# Nanobody variants against the RNA-binding protein Hfq

Target, Hfq: MSNQASVQDEFLQALLKGKTPASVYLINGIRLSGQVASFDSYVVLLESPSGHQMVFKHAISTVMPSTGERAPRSLPNAEDNRARTSRA

Starting nanobody, numbered sequentially along the chain: EVQLVESGGGLVQPGGSLRLSCAASGRISSPIVMAWYRQAPGKGRELVAGITRGGATVYADSVKGRFTISRDNAKNTLYLQMNSLRPEDTAVYYCVAARPPGPAFLFGSDLAYAYWGQGTLVTVSS

Modelled complex:
């Protein structure tokens, strides 16, 4: 085993140092949310209001920052416009 | 078949230090997860700190910066160094070892898959 630094580990380190909220998607389809508290070669530890979780790296599909995670939604403008039109 | 034996508890003044130890034996060698939990009189059990076989750690907010969890995988032993102790740290401290039932393990709710020691009393009082 050599000096292999994985891109995943560099990404996890950045999330840890930045205390950035993250979403962790598992290969079984479950999504976990929290801040990366620590990690090692095999696991990631997450901290959230619901508690501390350990997640095996081999079960992770994707890790992404939660700050960029805004699903594009239709604004409720149509609802607001309908409410104003109803008054009119 | 799995035994966890805590030691190192006692009476200490506020601001003092204690080091807890837990020896794990039996058919669970080098457990994937070990943790310290505590239970104060009249309260539920709460996580103090957890550590994985690979050395990753978590701490309850109330103990961050004061307590340090560590483990010796070869000796199958878990440690908790407790510094700057406060009266609210008074509790029975339990050693916990777990084998996670799935791809994720939530500290607290997954404790049904964990082995527990009998506890060691820590009293912080003037």
């Amino acid at each position: 085993m050599s000096n292999q630094a994985s891109v995943q580990d560099e990404f996890l380190q950045a999330l840890l140092k930045g205390k950035t909220p993250a979403s962790v998607y598992l290969i079984n389809g479950i999504r976990l949310s929290g801040q990366v508290a620590s990690f090692d070669s095999y696991v990631v530890l997450l901290e959230s209001p619901s508690g501390h979780q350990m997640v095996f790296k081999h079960a992770i599909s994707t890790v992404m920052p939660s700050t960029g995670e805004r699903a594009p939604r239709s604004l409720p403008n149509a609802e607001d416009n309908r409410a104003r039109t109803s008054r009119a | 078949e799995v035994q966890l034996v805590e030691s190192g508890g006692g009476l200490v003044q506020p601001g003092g230090s204690l080091r807890l130890s837990c020896a794990a034996s039996g058919r669970i060698s080098s457990p994937i997860v070990m943790a310290w939990y505590r239970q104060a009189p009249g309260k539920g059990r709460e996580l103090v700190a957890g550590i994985t076989r690979g050395g990753a750690t978590v701490y309850a907010d109330s103990v961050k910066g004061r307590f340090t969890i560590s483990r010796d995988n070869a000796k199958n032993t878990l440690y908790l160094q407790m510094n700057s102790l406060r009266p609210e740290d008074t509790a029975v401290y339990y050693c916990v070892a777990a084998r996670p039932p799935g791809p994720a393990f939530l500290f607290g709710s997954d404790l049904a898959y964990a082995y527990w020691g009998q506890g060691t009393l820590v009293t912080v009082s003037s």

Every structure and every change in binding described here comes from computation, not from experiment.

## The CDR3 and CDR2 contacts

Round 1. The binder's Phe105 lies against Hfq's Met54, and their backbones share a hydrogen bond. What does F105R do?

Prediction: Predicted affinity falls sharply, so the starting design remains the parent, the best design so far. The variant cannot be placed reliably on Hfq. A charged arginine is probably a poor partner for the nonpolar methionine.

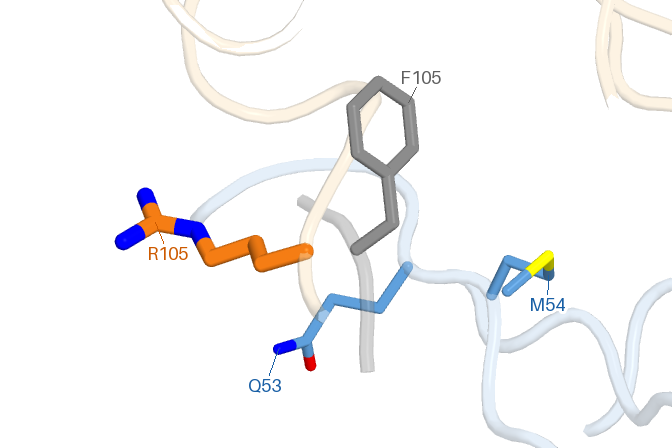
F105R overlaid on the parent's pose near Hfq's Gln53 and Met54, with the old side chain gray, the new one orange and target residues blue. These views use one predicted model apiece and draw its polar contacts as dashes; the discussion ignores those that don't recur across predictions.

Round 2. The binder's Thr52 hydrogen-bonds to Hfq's Asp40 and touches its Val43 and Leu45. Binder Gly54 grazes the same aspartate, and binder Pro103 pairs backbones with Hfq's Phe56. How do T52V, G54D and P103R fare together?

Prediction: This is expected to be a much weaker binder, and the parent stays. No dependable complex emerges. Valine lacks threonine's hydroxyl and the new aspartate could repel Hfq's Asp40, but no single mutation can be blamed.

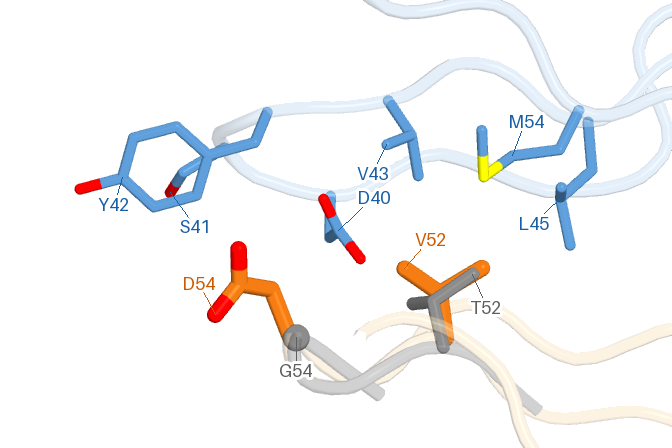
T52V and G54D overlaid on the parent's pose, near Hfq's Asp40, Val43 and Leu45.

Round 3. Ala56 in CDR2 nestles among Hfq's Ser38, Phe39, Asp40 and Leu45. What follows from A56V?

Prediction: Predicted affinity decreases, and alanine is kept. The variant's position on Hfq is uncertain. A branched side chain may be too wide for a site that suits a methyl group.

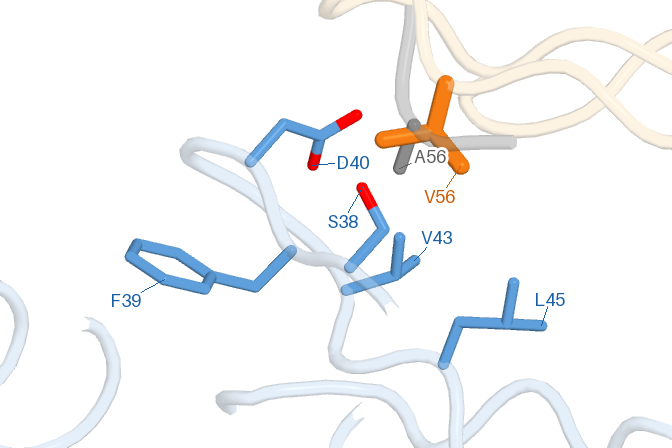
A56V among Hfq's Ser38, Phe39, Asp40 and Leu45.

Round 4. Leu106 in CDR3 rests against Hfq's Gly51 and Gln53. What is the effect of L106R?

Prediction: Predicted affinity rises, and this variant becomes the parent. Arg106 retains the contact with Hfq's Gln53 but not with its Gly51. A long side chain with a polar tip may suit these surroundings better, although no new hydrogen bond or salt bridge explains the gain.

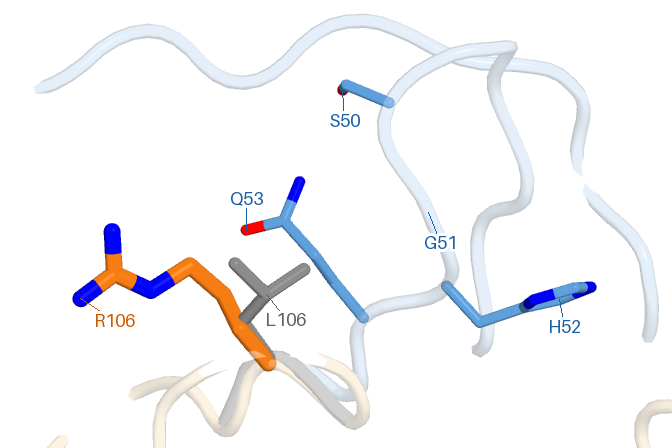
L106R beside Hfq's Gly51, His52 and Gln53.

Round 5. In this parent, Ala56 also makes a backbone hydrogen bond to Hfq's Asp40. The backbone of binder Thr57 bonds to Hfq's Ser38, while binder Ser109 has no lasting target contact. What comes of A56S, T57R and S109P?

Prediction: Predicted affinity drops steeply, and none is retained. Ser56 hydrogen-bonds to Hfq's Asp40 but loses alanine's contacts with Ser38 and Phe39. Arg57 gives up the Ser38 bond and only brushes Hfq's Leu45, and Pro109 stays out of steady contact. CDR2 seems to sit less snugly, though the mutations' effects are not separated here.

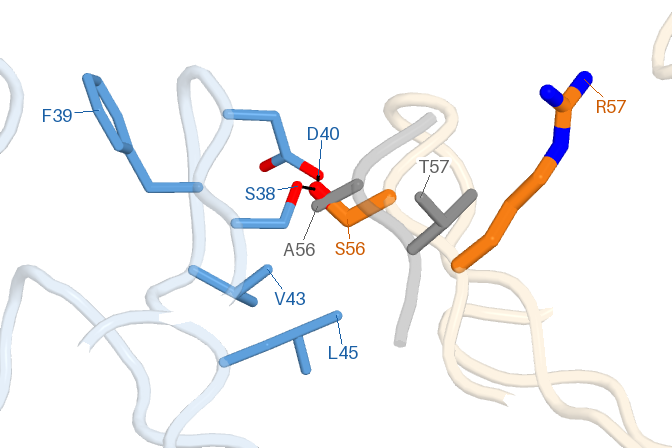
A56S and T57R near Hfq's Ser38, Asp40 and Leu45.

Round 6. The binder's Ala56 sits by Hfq's Phe39 and Leu45, while binder Pro100 and Phe105 both touch Hfq's Met54. What happens with A56G, P100L and F105Y?

Prediction: A far weaker binder is expected, so the parent is unchanged. The model finds no trustworthy arrangement of the complex. The cause could lie in CDR2, where glycine removes a packing methyl group, in CDR3, or in both.

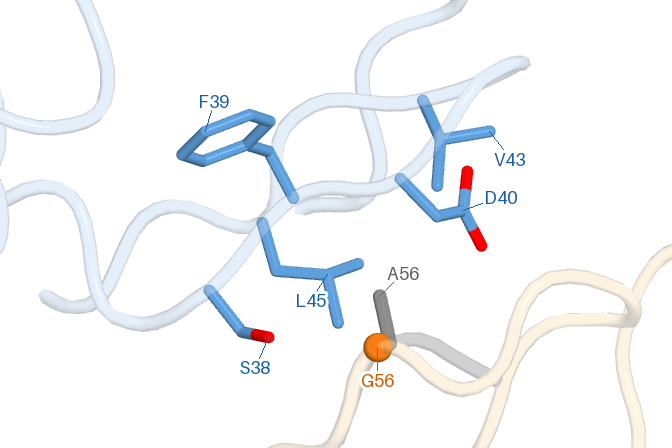
A56G with Hfq's Ser38, Phe39, Asp40 and Leu45.

Round 7. What does A56S do alone, replacing the binder alanine that meets Hfq's Ser38, Phe39, Asp40 and Leu45?

Prediction: Predicted affinity falls a long way, and alanine stays. Serine hydrogen-bonds to the side chain and backbone of Hfq's Asp40 and still touches Leu45, but the close fit against target residues 38 to 40 is gone. Added hydrogen bonds apparently cannot repay the lost packing and the cost of stripping water from a hydroxyl. This mutation alone could account for round 5.

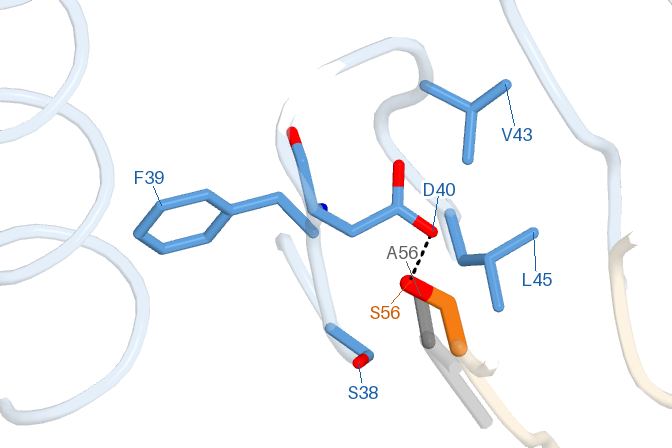
A56S beside Hfq's Ser38, Phe39, Asp40 and Leu45.

Round 8. And A56M, which puts a long, flexible side chain where the binder's alanine meets those same Hfq residues?

Prediction: The decrease in predicted affinity is large, and the mutation is dropped. No clear binding mode is found. With valine, serine and methionine all ranking below alanine, the site appears to need a side chain that is both small and nonpolar.

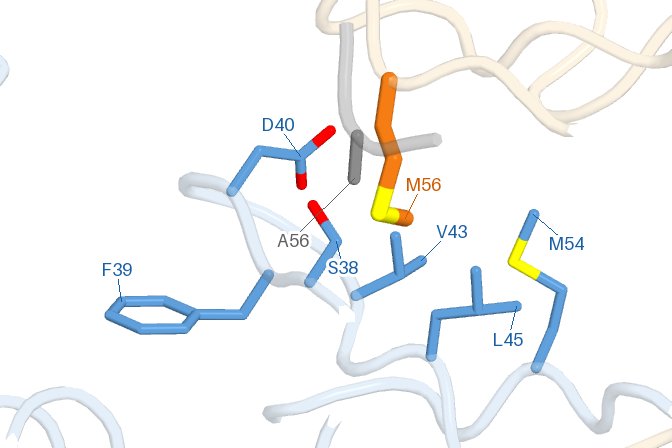
A56M near Hfq's Phe39, Asp40, Val43 and Leu45.

## Around Hfq's Met54 and His52

Round 9. How does the design respond to F105I, at the CDR3 phenylalanine that lies along Hfq's Met54?

Prediction: It is expected to bind much more weakly, so Phe105 remains. The modelled complex is too uncertain to interpret. Since isoleucine is also nonpolar, greasiness alone seems insufficient, and the ring's flat shape or reach may matter.

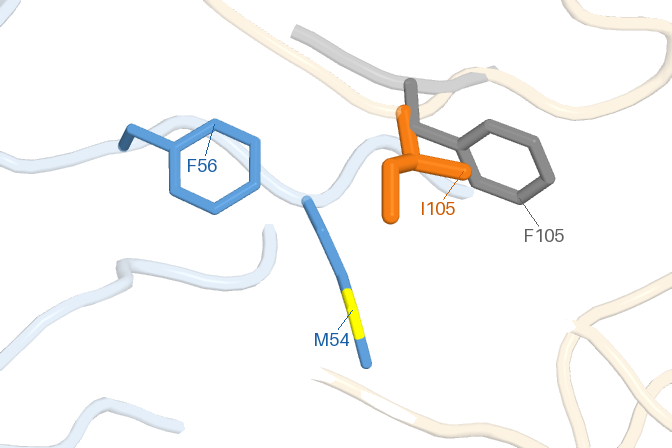
F105I beside Hfq's Met54 and Phe56.

Round 10. Ile32 in CDR1 leans on Hfq's Phe56. What does I32V change?

Prediction: Predicted affinity is essentially unchanged, and the parent keeps isoleucine. Val32 touches Hfq's Met54 as well as Phe56, while the binder's Pro100 loses its contact with Met54. The gain and loss may roughly cancel.

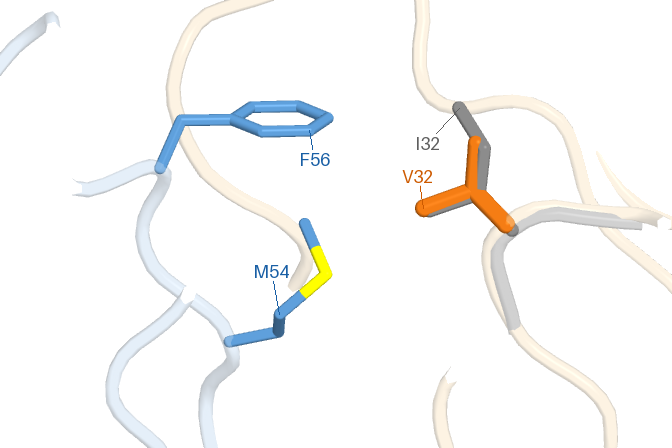
I32V next to Hfq's Met54 and Phe56.

Round 11. The binder's Phe107 pairs backbones with Hfq's His52 and lies against both that residue and Gln53. What is the result of F107H?

Prediction: Predicted affinity decreases greatly, leaving the parent in place. The variant has no well-defined position on the target. Histidine keeps a ring, but it is smaller and more polar, and probably covers this surface less well.

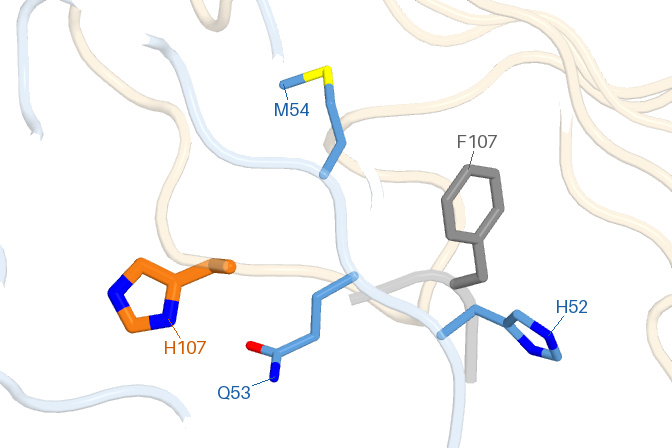
F107H overlaid on the parent's pose, with Hfq's His52, Gln53 and Met54.

Round 12. Thr52 in CDR2 hydrogen-bonds to Hfq's Asp40 and, in this parent, touches the target's Val43, Leu45 and Met54. How does T52N compare?

Prediction: It is expected to be a far weaker binder and is not carried forward. Its contacts cannot be assigned with confidence. Threonine offers a hydroxyl to the acid and a methyl to the nonpolar patch, and asparagine probably cannot fill both roles.

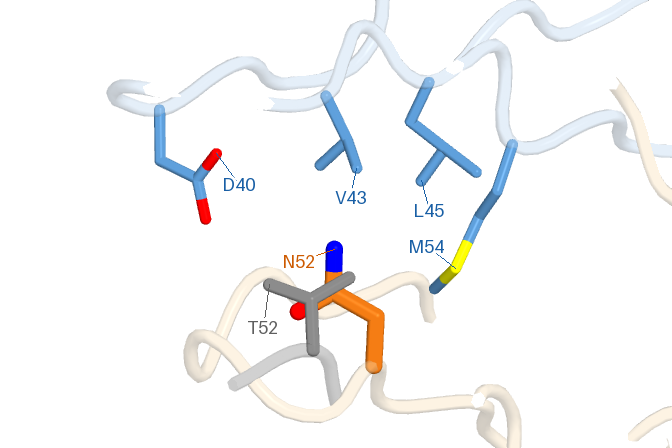
T52N among Hfq's Asp40, Val43, Leu45 and Met54.

Round 13. What about F107M, which exchanges the binder's ring against Hfq's His52 and Gln53 for a flexible nonpolar chain?

Prediction: Predicted affinity falls heavily, and Phe107 is retained. The variant settles into no convincing pose. Taken with the histidine result, this suggests that the position needs a ring and nonpolar bulk together.

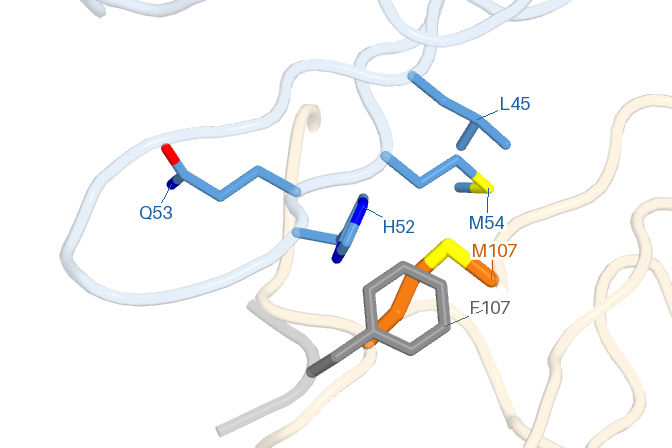
F107M near Hfq's Leu45, His52 and Gln53.

## Along CDR3 and the rim of the interface

Round 14. Ala104 in CDR3 touches Hfq's Val55. What does A104V do?

Prediction: Predicted affinity increases, and A104V joins L106R in the parent. Val104 reaches Hfq's Leu32 as well as Val55. The binder's Ile32 gains contact with target Met54 and binder Pro103 with target Ala59, while Arg106 eases away from Hfq's Gln53. The extra methyl groups likely fill nonpolar space that alanine leaves open.

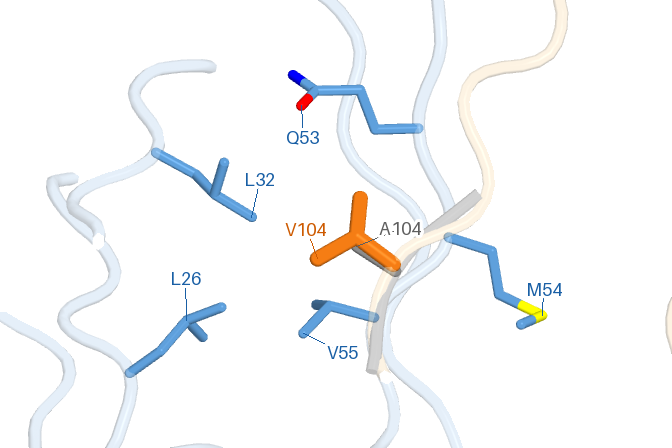
A104V with Hfq's Leu26, Leu32 and Val55.

Round 15. The binder's Gly108 makes only glancing contact with Hfq's His52. How does G108P fare?

Prediction: A much weaker binder is expected, so glycine stays. Pro108 has no persistent target contact, and neighbouring Phe107 no longer rests on Hfq's Gln53. Proline's restricted backbone may distort the loop that positions the phenylalanine.

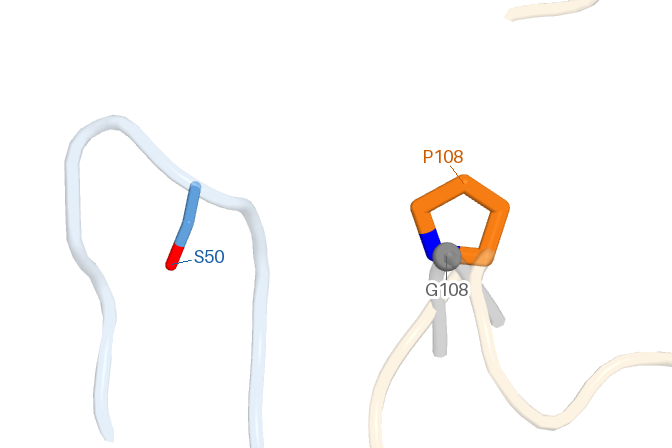
G108P near Hfq's Ser50.

Round 16. The binder's Gly55 skims Hfq's Asp40, binder Phe105 lies along target Met54, and binder Arg106 lightly meets the target's Leu32, His52 and Gln53. What follows from G55D, F105Y and R106L?

Prediction: Predicted affinity falls sharply, and the parent stands. Tyr105 preserves phenylalanine's contacts, Asp55 and Leu106 touch Hfq only lightly, and the binder's Gly54 gains a backbone hydrogen bond to target Asp40. These contacts do not explain the loss. Repulsion between the aspartates, the added tyrosine hydroxyl and the reversal of L106R could each contribute.

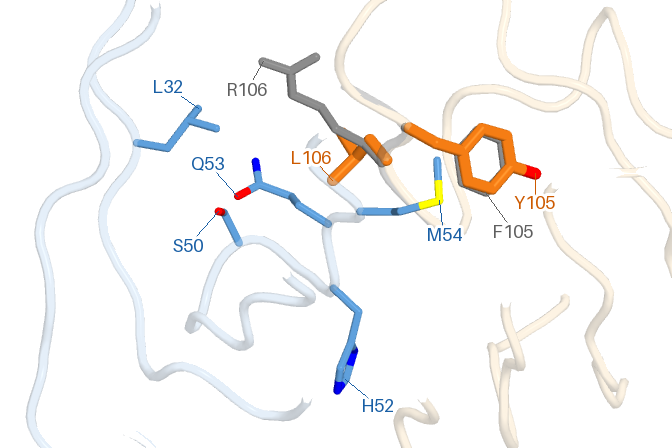
F105Y and R106L beside Hfq's Leu32, His52, Gln53 and Met54.

Round 17. Pro31 in CDR1 and Pro101 in CDR3 make no sustained contact with Hfq, while the backbone of binder Thr57 bonds to target Ser38. What is the effect of P31F, T57K and P101K?

Prediction: The variant is expected to be a stronger binder, and all three mutations are kept. Lys57 maintains the backbone bond, Phe31 and Lys101 form no steady target contacts, and the binder's Pro103 loses touch with Hfq's Ala59. The contacts leave the gain unexplained. Altered loop shape or added positive charge might help, but no mutation can be credited individually.

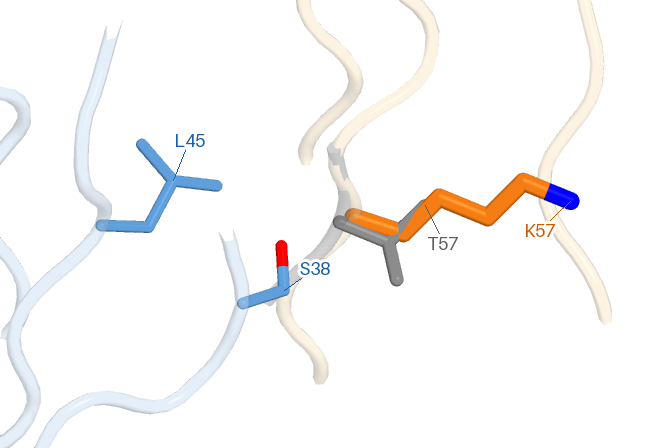
T57K near Hfq's Ser38 and Leu45.

## The interface as a whole

The best design of the series carries P31F, T57K, P101K, A104V and L106R. Its predicted affinity is far above that of the start, and its interface is modelled with confidence.

Final nanobody: EVQLVESGGGLVQPGGSLRLSCAASGRISSFIVMAWYRQAPGKGRELVAGITRGGAKVYADSVKGRFTISRDNAKNTLYLQMNSLRPEDTAVYYCVAARPKGPVFRFGSDLAYAYWGQGTLVTVSS

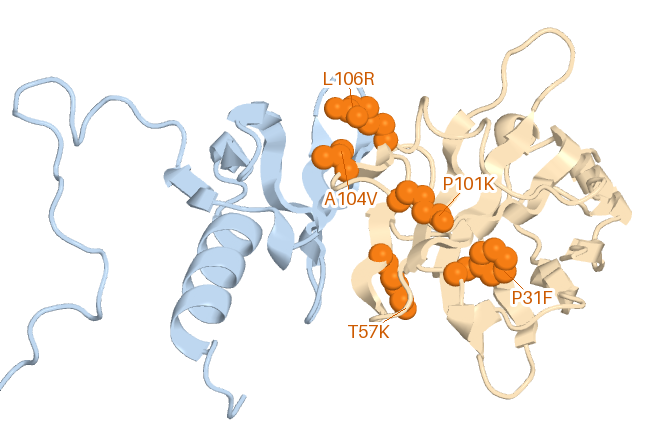
The final complex, with Hfq pale blue, the nanobody pale orange and the side chains that differ from the start as orange spheres.

What does Hfq want from a binder?

The predictions favor a CDR3 that runs along Hfq's strand, with binder Pro103, Phe105 and Phe107 making backbone hydrogen bonds to target Phe56, Met54 and His52, respectively. Side chains matter here too: phenylalanine far outranks arginine or isoleucine at binder position 105, and histidine or methionine at 107. Tyrosine at 105 appears only alongside other mutations, so its own effect is unknown. Valine is preferred to alanine at 104, where it reaches Hfq's Leu32, and arginine to leucine at 106.

In CDR2, the predictions favor a close fit of small residues: Thr52, which serves both Hfq's Asp40 and the adjacent nonpolar patch, and Ala56, tucked against the target's Phe39 and Leu45. Binder position 32 accepts either isoleucine or valine against Hfq's Phe56. The binder's Leu47 and Val58 also touch target His52, and binder Lys64 forms a salt bridge with target Glu47, though no round tests these positions.

The changes to avoid, on these predictions, are added bulk or polarity at binder position 56, asparagine at 52, proline at 108, and loss of the phenyl ring at 105 or 107.